# Covering an acidic face of flavodoxin

The binder in this post covers a patch of flavodoxin, a small bacterial electron-transfer protein, where acidic residues surround a few greasy ones. The target's D58, D61, D62, D64 and D67 supply negative charge on one side and D85 on another, while W54 and M10 offer flat or oily surface between them. The binder is an 85-residue helical miniprotein that meets this patch with helices 1, 2 and 4 and the short loop that ends its chain.

Everything here, structures and binding outcomes alike, is computed rather than measured in a laboratory. Each trial is compared with the incumbent, the best design so far.

Target, flavodoxin: MIGIIYGSSMGNTEEAAQFLGENLGLENEVLNICDIDAQKINSFDKLIFGTSTWGSGDLQDDWDAFDFSALKLSGKTAAFFGMGDSESYSDEYCNGMAKLYDAVVAQGAKPVGEVSTDGYTFDGSDAVRNGKFIGLALDADNESDKTEGRILAWIEQIKPFFA

Starting binder: MSRRSRENAIREARRRAAERALLFLAAAAVLRRRGRDELAERYEEVGERIAGYNPDADLGDLLDRGAAMPDEEVEALVRRSFRGQ

Predicted complex (target, then binder):
Amino acid sequence: MIGIIYGSSMGNTEEAAQFLGENLGLENEVLNICDIDAQKINSFDKLIFGTSTWGSGDLQDDWDAFDFSALKLSGKTAAFFGMGDSESYSDEYCNGMAKLYDAVVAQGAKPVGEVSTDGYTFDGSDAVRNGKFIGLALDADNESDKTEGRILAWIEQIKPFFA
Amino acid sequence: MSRRSRENAIREARRRAAERALLFLAAAAVLRRRGRDELAERYEEVGERIAGYNPDADLGDLLDRGAAMPDEEVEALVRRSFRGQ
């Protein structure tokens, strides 16, 4: 069973998570972190995590309040997506996703779903490791027309790890 | 993580929660003054939830402070803070 777990304040990350769940082509549950606890997250065999970034690079508020030490994800496949603002926060692009990634991987998750930086414009990001994004970077503020295409392409990339 | 490091992280998270709750509640007050009640309600719901993450937060105080914030100040903070959401 695949869990798509997102943290969203104003709905952009929620919309992305819902679109992902509808188009994944594998059985899944789409859940807001504010509605569940660690026990629910620990019940999934494979996970996709999503978050937004505050303007200063901070983690989304519901995730920020979450106790990651309660997660037991050893050996479980996990993929990540995150929202950023490539114009207003060009040197902190999608840093919320990087914080979520590190917190989840520290609990034993096996990350997949790196994304090329080709076609992105930004000055810096904690989510870029070894020349690639650690997950799917999305920008609803400046590049909303690319969100669905980016999600669909990413689905095709990650599906073999989730099937 | 040491006990002191964990205690510091909790304190900072609670401080951030109170600051962000104030911003959401201030934004809701602006929206209500402009007749955007449905959107204002969504901002209030988020603000109240975030305030709840800080057990020392006084929701009544945050609501009063948010409503008192000038519209132009709130709009500038919203533009800077809510991008990427």

## Helices 1 and 2 over the acidic residues

Is binding lost when the binder takes Y43→M/I50→R? Yes, predicted binding declines, and the incumbent stays. Both positions are on helix 2, where Y43 packs on the target's M10 and I50 on its D61. The model can't place the variant reliably, so its new contacts are unknown. An arginine near D61 sounds attractive on charge alone, so the contacts don't explain the loss, nor can it be divided between the two changes.

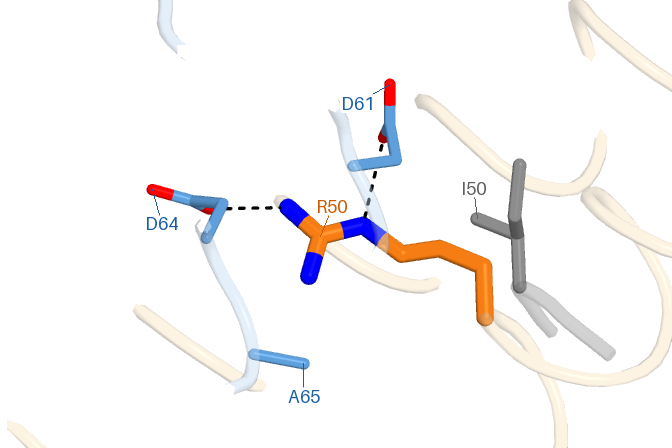
Close-up of I50→R, with the old side chain gray, the new one orange and the target's D61, D64 and A65 blue. These views use one predicted model apiece and draw its polar contacts as dashes; a bond that most other predictions lack is treated as absent in the text.

Does the R20→F/L23→Q variant retain less affinity for flavodoxin than the incumbent? Yes, far less, by prediction, and it is dropped. On helix 1, R20 lies against the target's W54 and D61 and forms salt bridges with D58 and D61; L23 has no steady contact. No trustworthy pose emerges for the variant. Phenylalanine carries no charge to pair with those acids, which probably hurts, though L23→Q may contribute too.

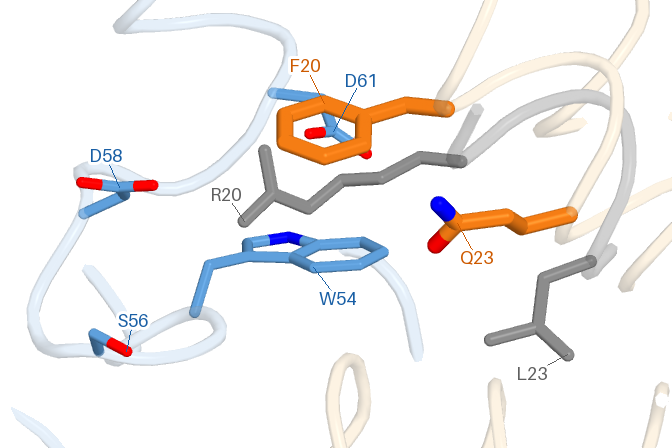
Close-up of R20→F and L23→Q beside the target's W54, S56, D58 and D61.

## Helix 2 and the C-terminal loop

I'd welcome your opinion on whether R49→W/F82→L pushes the binder's affinity up or down. Down, and by a wide margin, the model predicts; the incumbent is kept. R49, on helix 2, packs against the target's C34 and forms a salt bridge with D62. F82, in the C-terminal loop, packs on M10 and W54. The variant's pose is too uncertain to read. Tryptophan can't replace arginine's charge, and leucine lacks phenylalanine's ring, so either change could plausibly cost binding.

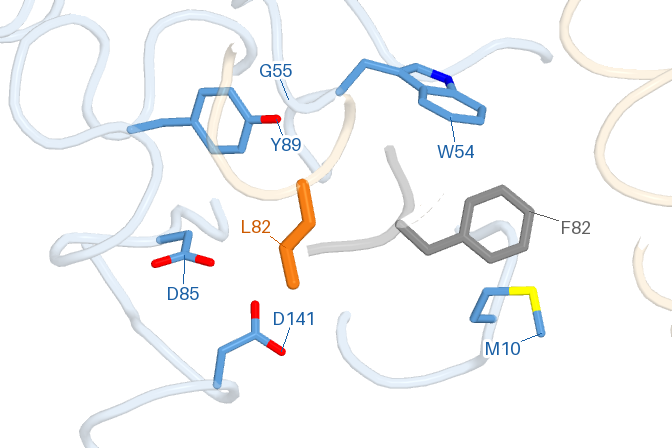
Close-up of F82→L, the variant laid onto the earlier design's pose, with the target's M10, W54, G55, D85, Y89 and D141.

Should the R83→N variant be considered a downgrade from the incumbent? No, it is a predicted upgrade, and N83 is carried forward. In the loop, R83 forms a salt bridge with the target's D85, packs on D85 and D141, and hydrogen-bonds to N142. N83 gives those up. Its side chain instead hydrogen-bonds to the backbone of G55, D85 and E92, its own backbone pairs with that of T53, and it packs on T53 and Y89. The likely reason is that a small polar side chain suits the exposed backbone here better than a long charged one.

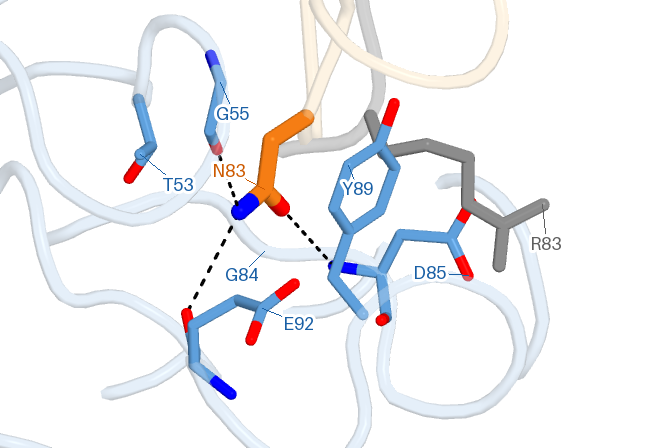
Close-up of R83→N, the old binder laid onto the new pose, with the target's T53, G55, G84, D85, Y89 and E92.

Does the binder hold the target better with R49→N/V78→I? No, the prediction is far worse, and both changes are discarded. R49 again starts with its salt bridge to the target's D62 and its packing on C34, while V78, on helix 4, only grazes Y89. The variant yields no dependable pose. Asparagine is polar but uncharged, so losing the attraction to D62 is a reasonable suspect, though V78→I was changed alongside it.

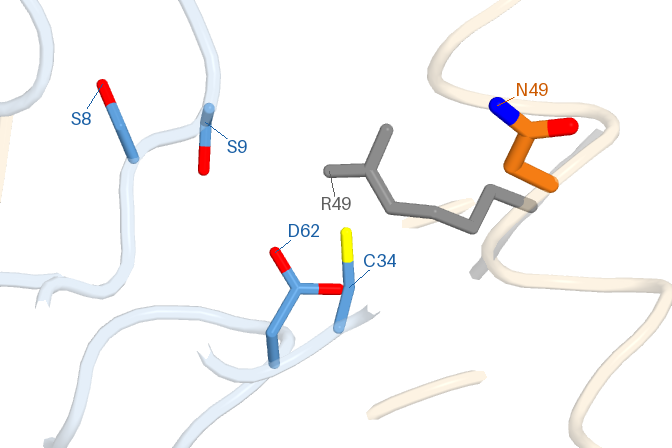
Close-up of R49→N, the variant laid onto the earlier design's pose, with the target's S8, S9, C34 and D62.

## Helix positions 6, 43, 53 and 81, and the loop

Does R6→L/Y43→L raise, lower or preserve binding to the target? It lowers it, by a large predicted margin, so R6 and Y43 remain. R6, on helix 1, forms a salt bridge with the target's D67, and Y43, on helix 2, packs on M10. The model gives no reliable picture of the new leucines. Leucine offers neither arginine's charge nor tyrosine's ring, but this pair can't show which loss matters.

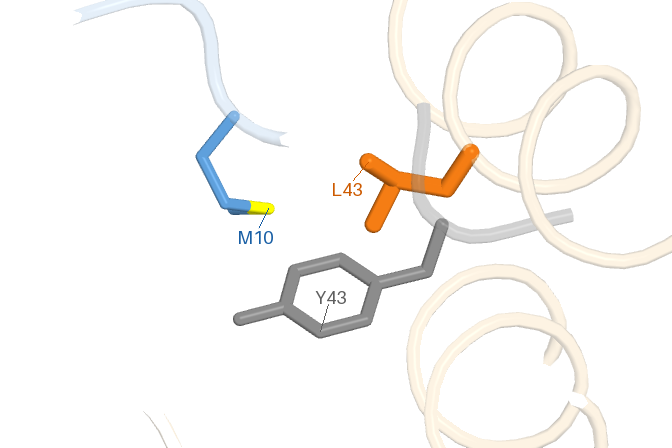
Close-up of Y43→L beside the target's M10.

Is binding lost with N83→R/G84→Y? Yes, a decline is predicted, and the incumbent stands. R83 packs on the target's D85 but loses N83's hydrogen bonds to the backbone of T53, G55, D85 and E92. Y84 packs on W54, where G84 made only glancing contacts. On helix 1, R20 also loses its salt bridge with D64. The new aromatic contact apparently doesn't repay the lost hydrogen bonds, though the separate effect of G84→Y is unknown.

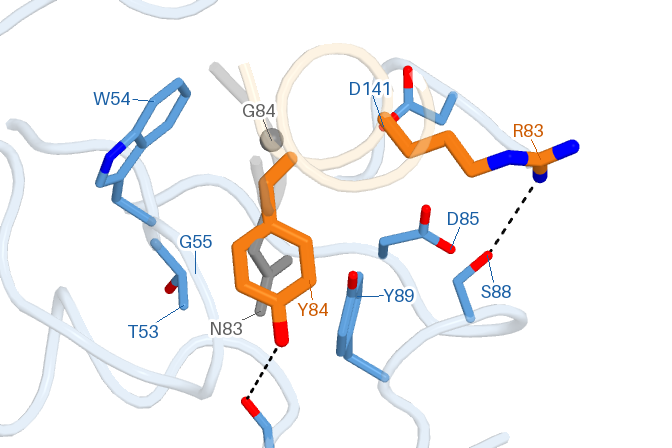
Close-up of N83→R and G84→Y, the old binder laid onto the new pose, with target residues including T53, W54, G55, D85 and Y89.

Does the Y53→F/S81→V variant retain less affinity than the incumbent? Yes, much less, according to the prediction, and neither change is kept. Y53, on helix 2, hydrogen-bonds to the target's D62 and packs on D62 and A65. S81, on helix 4, packs on W54 and pairs backbone to backbone with G55. The variant's pose can't be trusted. Phenylalanine has no hydroxyl to bond with D62, a plausible cost, but the effect of valine at 81 can't be separated from it.

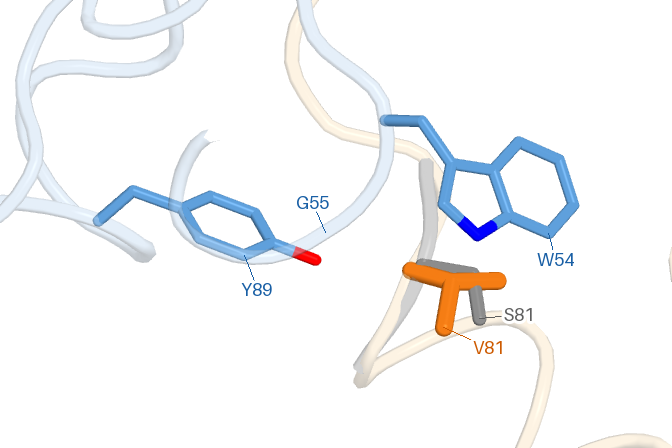
Close-up of S81→V beside the target's W54, G55 and Y89.

## Position 24, facing W54

Would F24→A push the binder's affinity up or down? Down, and steeply, in the model's prediction; F24 stays. This helix 1 residue packs on the target's S9, M10, W54 and D61, and alanine makes no steady contact with any of them. F82 picks up packing on M10, which evidently isn't enough. With only one change made, the loss belongs to this position, and the likely cause is that alanine is too small to fill the space.

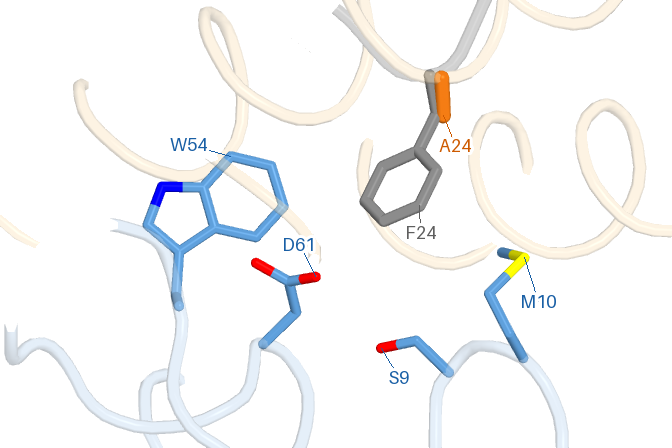
Close-up of F24→A beside the target's S9, M10, W54 and D61.

Is the A13→G/N83→R variant a downgrade from the incumbent? Yes, a predicted downgrade, so A13 and N83 stay. A13, on helix 1, only grazes the target's D64, and glycine has no steady contact. R83 regains its salt bridge with D85 and hydrogen-bonds to S88 and N142, but the bonds N83 made to T53, G55 and E92 disappear. Position 83 is again the likelier source of the loss, since R83→N alone was predicted to help.

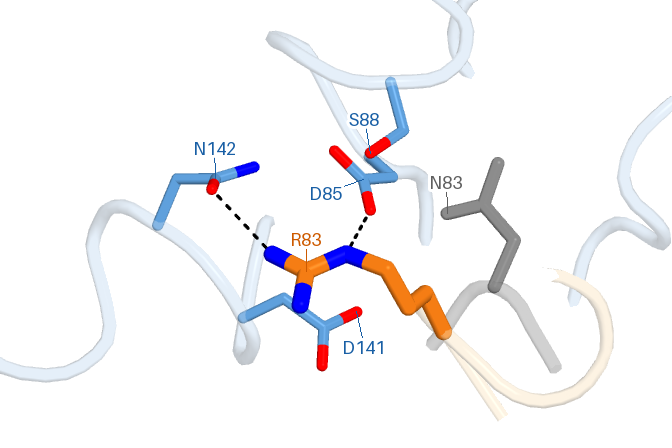
Close-up of N83→R, the old binder laid onto the new pose, with the target's D85, S88, D141 and N142.

Does the binder bind the target better with F24→Y? Yes, better, the model predicts, and Y24 joins the incumbent. The ring still packs on the target's W54 and D61, though its packing on S9 and M10 goes. In exchange, Y24 hydrogen-bonds to S9 and D61. Tyrosine probably helps by keeping an aromatic ring while adding a polar group beside polar and acidic neighbors.

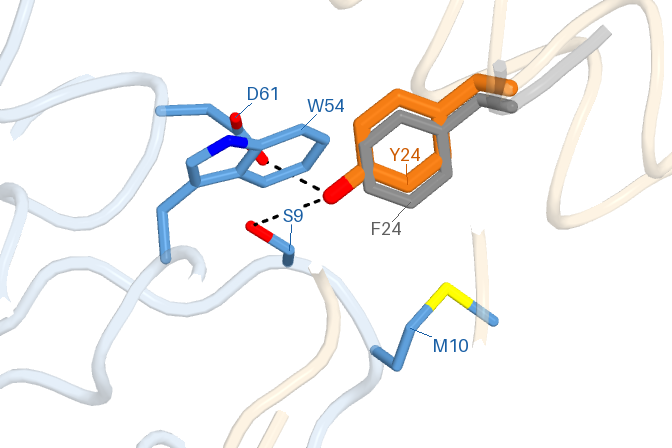
Close-up of F24→Y beside the target's S9, M10, W54 and D61.

## Position 50 and the end of the chain

Does I50→V/A76→R raise, lower or preserve binding? It raises it, by prediction, and both changes are carried forward. V50, on helix 2, packs on the target's D61 just as I50 does. On helix 4, neither A76 nor R76 has a steady contact with the target. The contacts therefore don't explain the gain, and neither change can claim it.

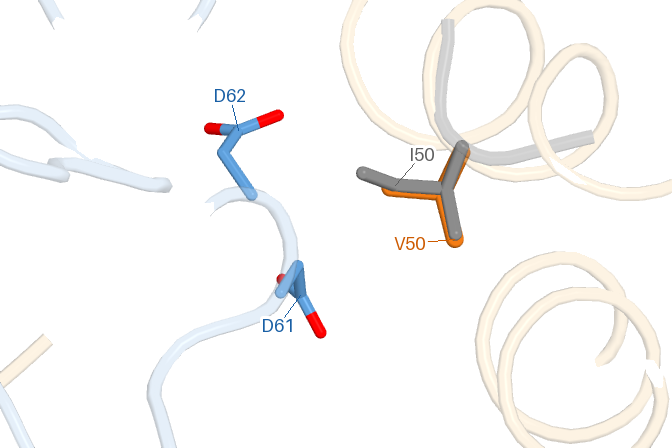
Close-up of I50→V beside the target's D61 and D62.

Is binding lost with R6→F/Q85→Y? No, a gain is predicted, and both changes enter the incumbent. F6 gives up the salt bridge with the target's D67 and barely meets it. At the last residue of the chain, Q85 hydrogen-bonds to S9, S52 and T53 and packs on M10. Y85 trades those side-chain bonds for one to D61 and broad packing over S9, M10, S52, T53, W54, Q60 and D61, while its backbone still pairs with G11 and N12. That wide aromatic contact may outweigh what is lost, but the pair wasn't split.

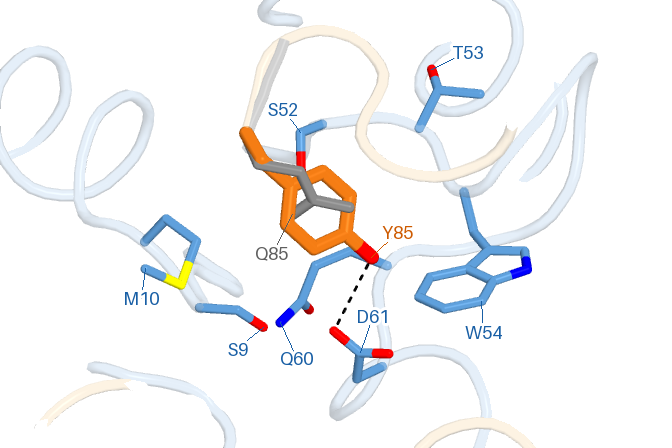
Close-up of Q85→Y with the target's S9, M10, S52, T53, W54, Q60 and D61.

## Positions 16 and 83

Does the R16→N variant retain less affinity than the incumbent? Yes, less, the prediction says, and R16 stays. This helix 1 arginine forms a salt bridge with the target's D64, while N16 has no steady contact. As the only change, it points to the lost charge pairing as the probable cause.

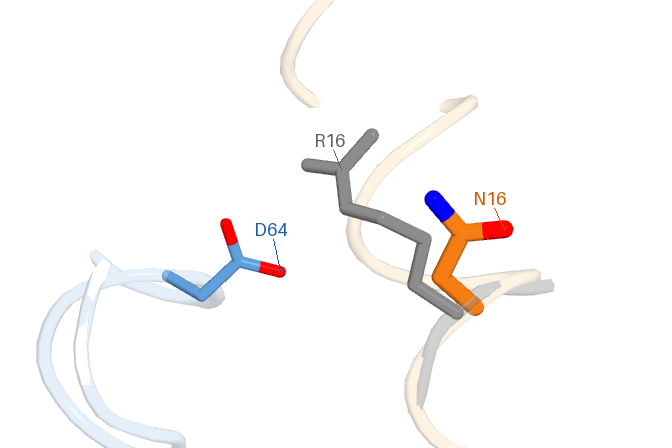
Close-up of R16→N beside the target's D64.

Does N83→R, made alone, push affinity up or down? Down, by a large predicted margin, and N83 is retained. R83 forms a salt bridge with the target's D85 and packs on D85 and Y89. It loses the backbone pairing with T53 and the side-chain bonds to the backbone of G55 and E92. One attraction to an acid seems a poor substitute for that network.

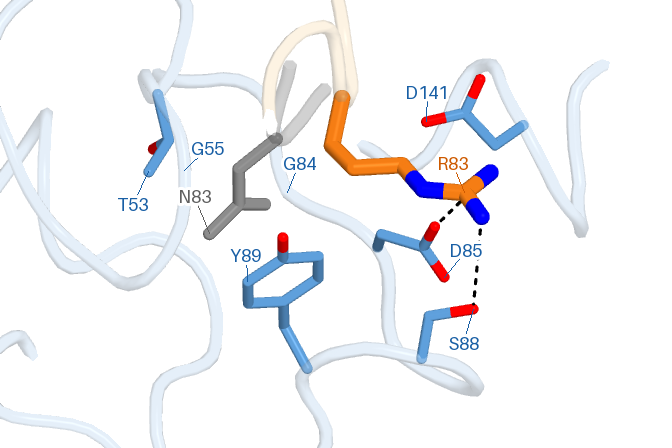
Close-up of N83→R with the target's T53, G55, G84, D85, S88, Y89 and D141.

The overall best is thus the incumbent carrying R6→F, F24→Y, I50→V, A76→R, R83→N and Q85→Y, and it is predicted to bind far better than the starting design.

Final binder: MSRRSFENAIREARRRAAERALLYLAAAAVLRRRGRDELAERYEEVGERVAGYNPDADLGDLLDRGAAMPDEEVERLVRRSFNGY

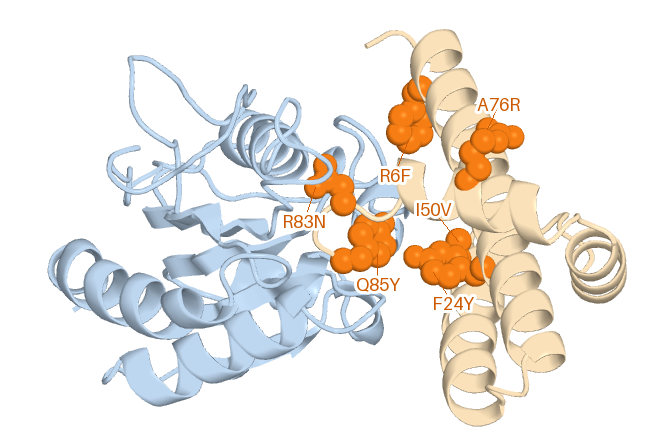
The whole final complex, with flavodoxin pale blue, the binder pale orange and the side chains that differ from the start shown as orange spheres.

## What this surface wants from a binder

The clearest predicted lessons come from changes made alone. Position 24 favors an aromatic side chain against the target's W54 and D61, with tyrosine ahead of phenylalanine and alanine far behind. Position 83 favors asparagine, whose small polar side chain reaches the target's backbone around G55 and E92; arginine is worse there, despite D85 nearby. Position 16 favors arginine, to pair with D64.

Other positions carry more doubt, because their changes came in pairs. The predictions are consistent with keeping arginine at 20 and 49, facing D61, D64 and D62, and tyrosine at 43 and 53, near M10 and D62. A broad aromatic at 85 looks promising over the patch around W54. Valine at 50 is acceptable, but its own benefit is unproven, as is that of arginine at 76. Position 6 is unresolved: leucine and phenylalanine both appeared there, with opposite outcomes and different partners.

What the predictions advise against is shrinking the aromatic at 24, removing the charge at 16, or assuming that every acid on the target calls for an arginine. At 83, hydrogen bonds to the backbone appear to be worth more than one salt bridge.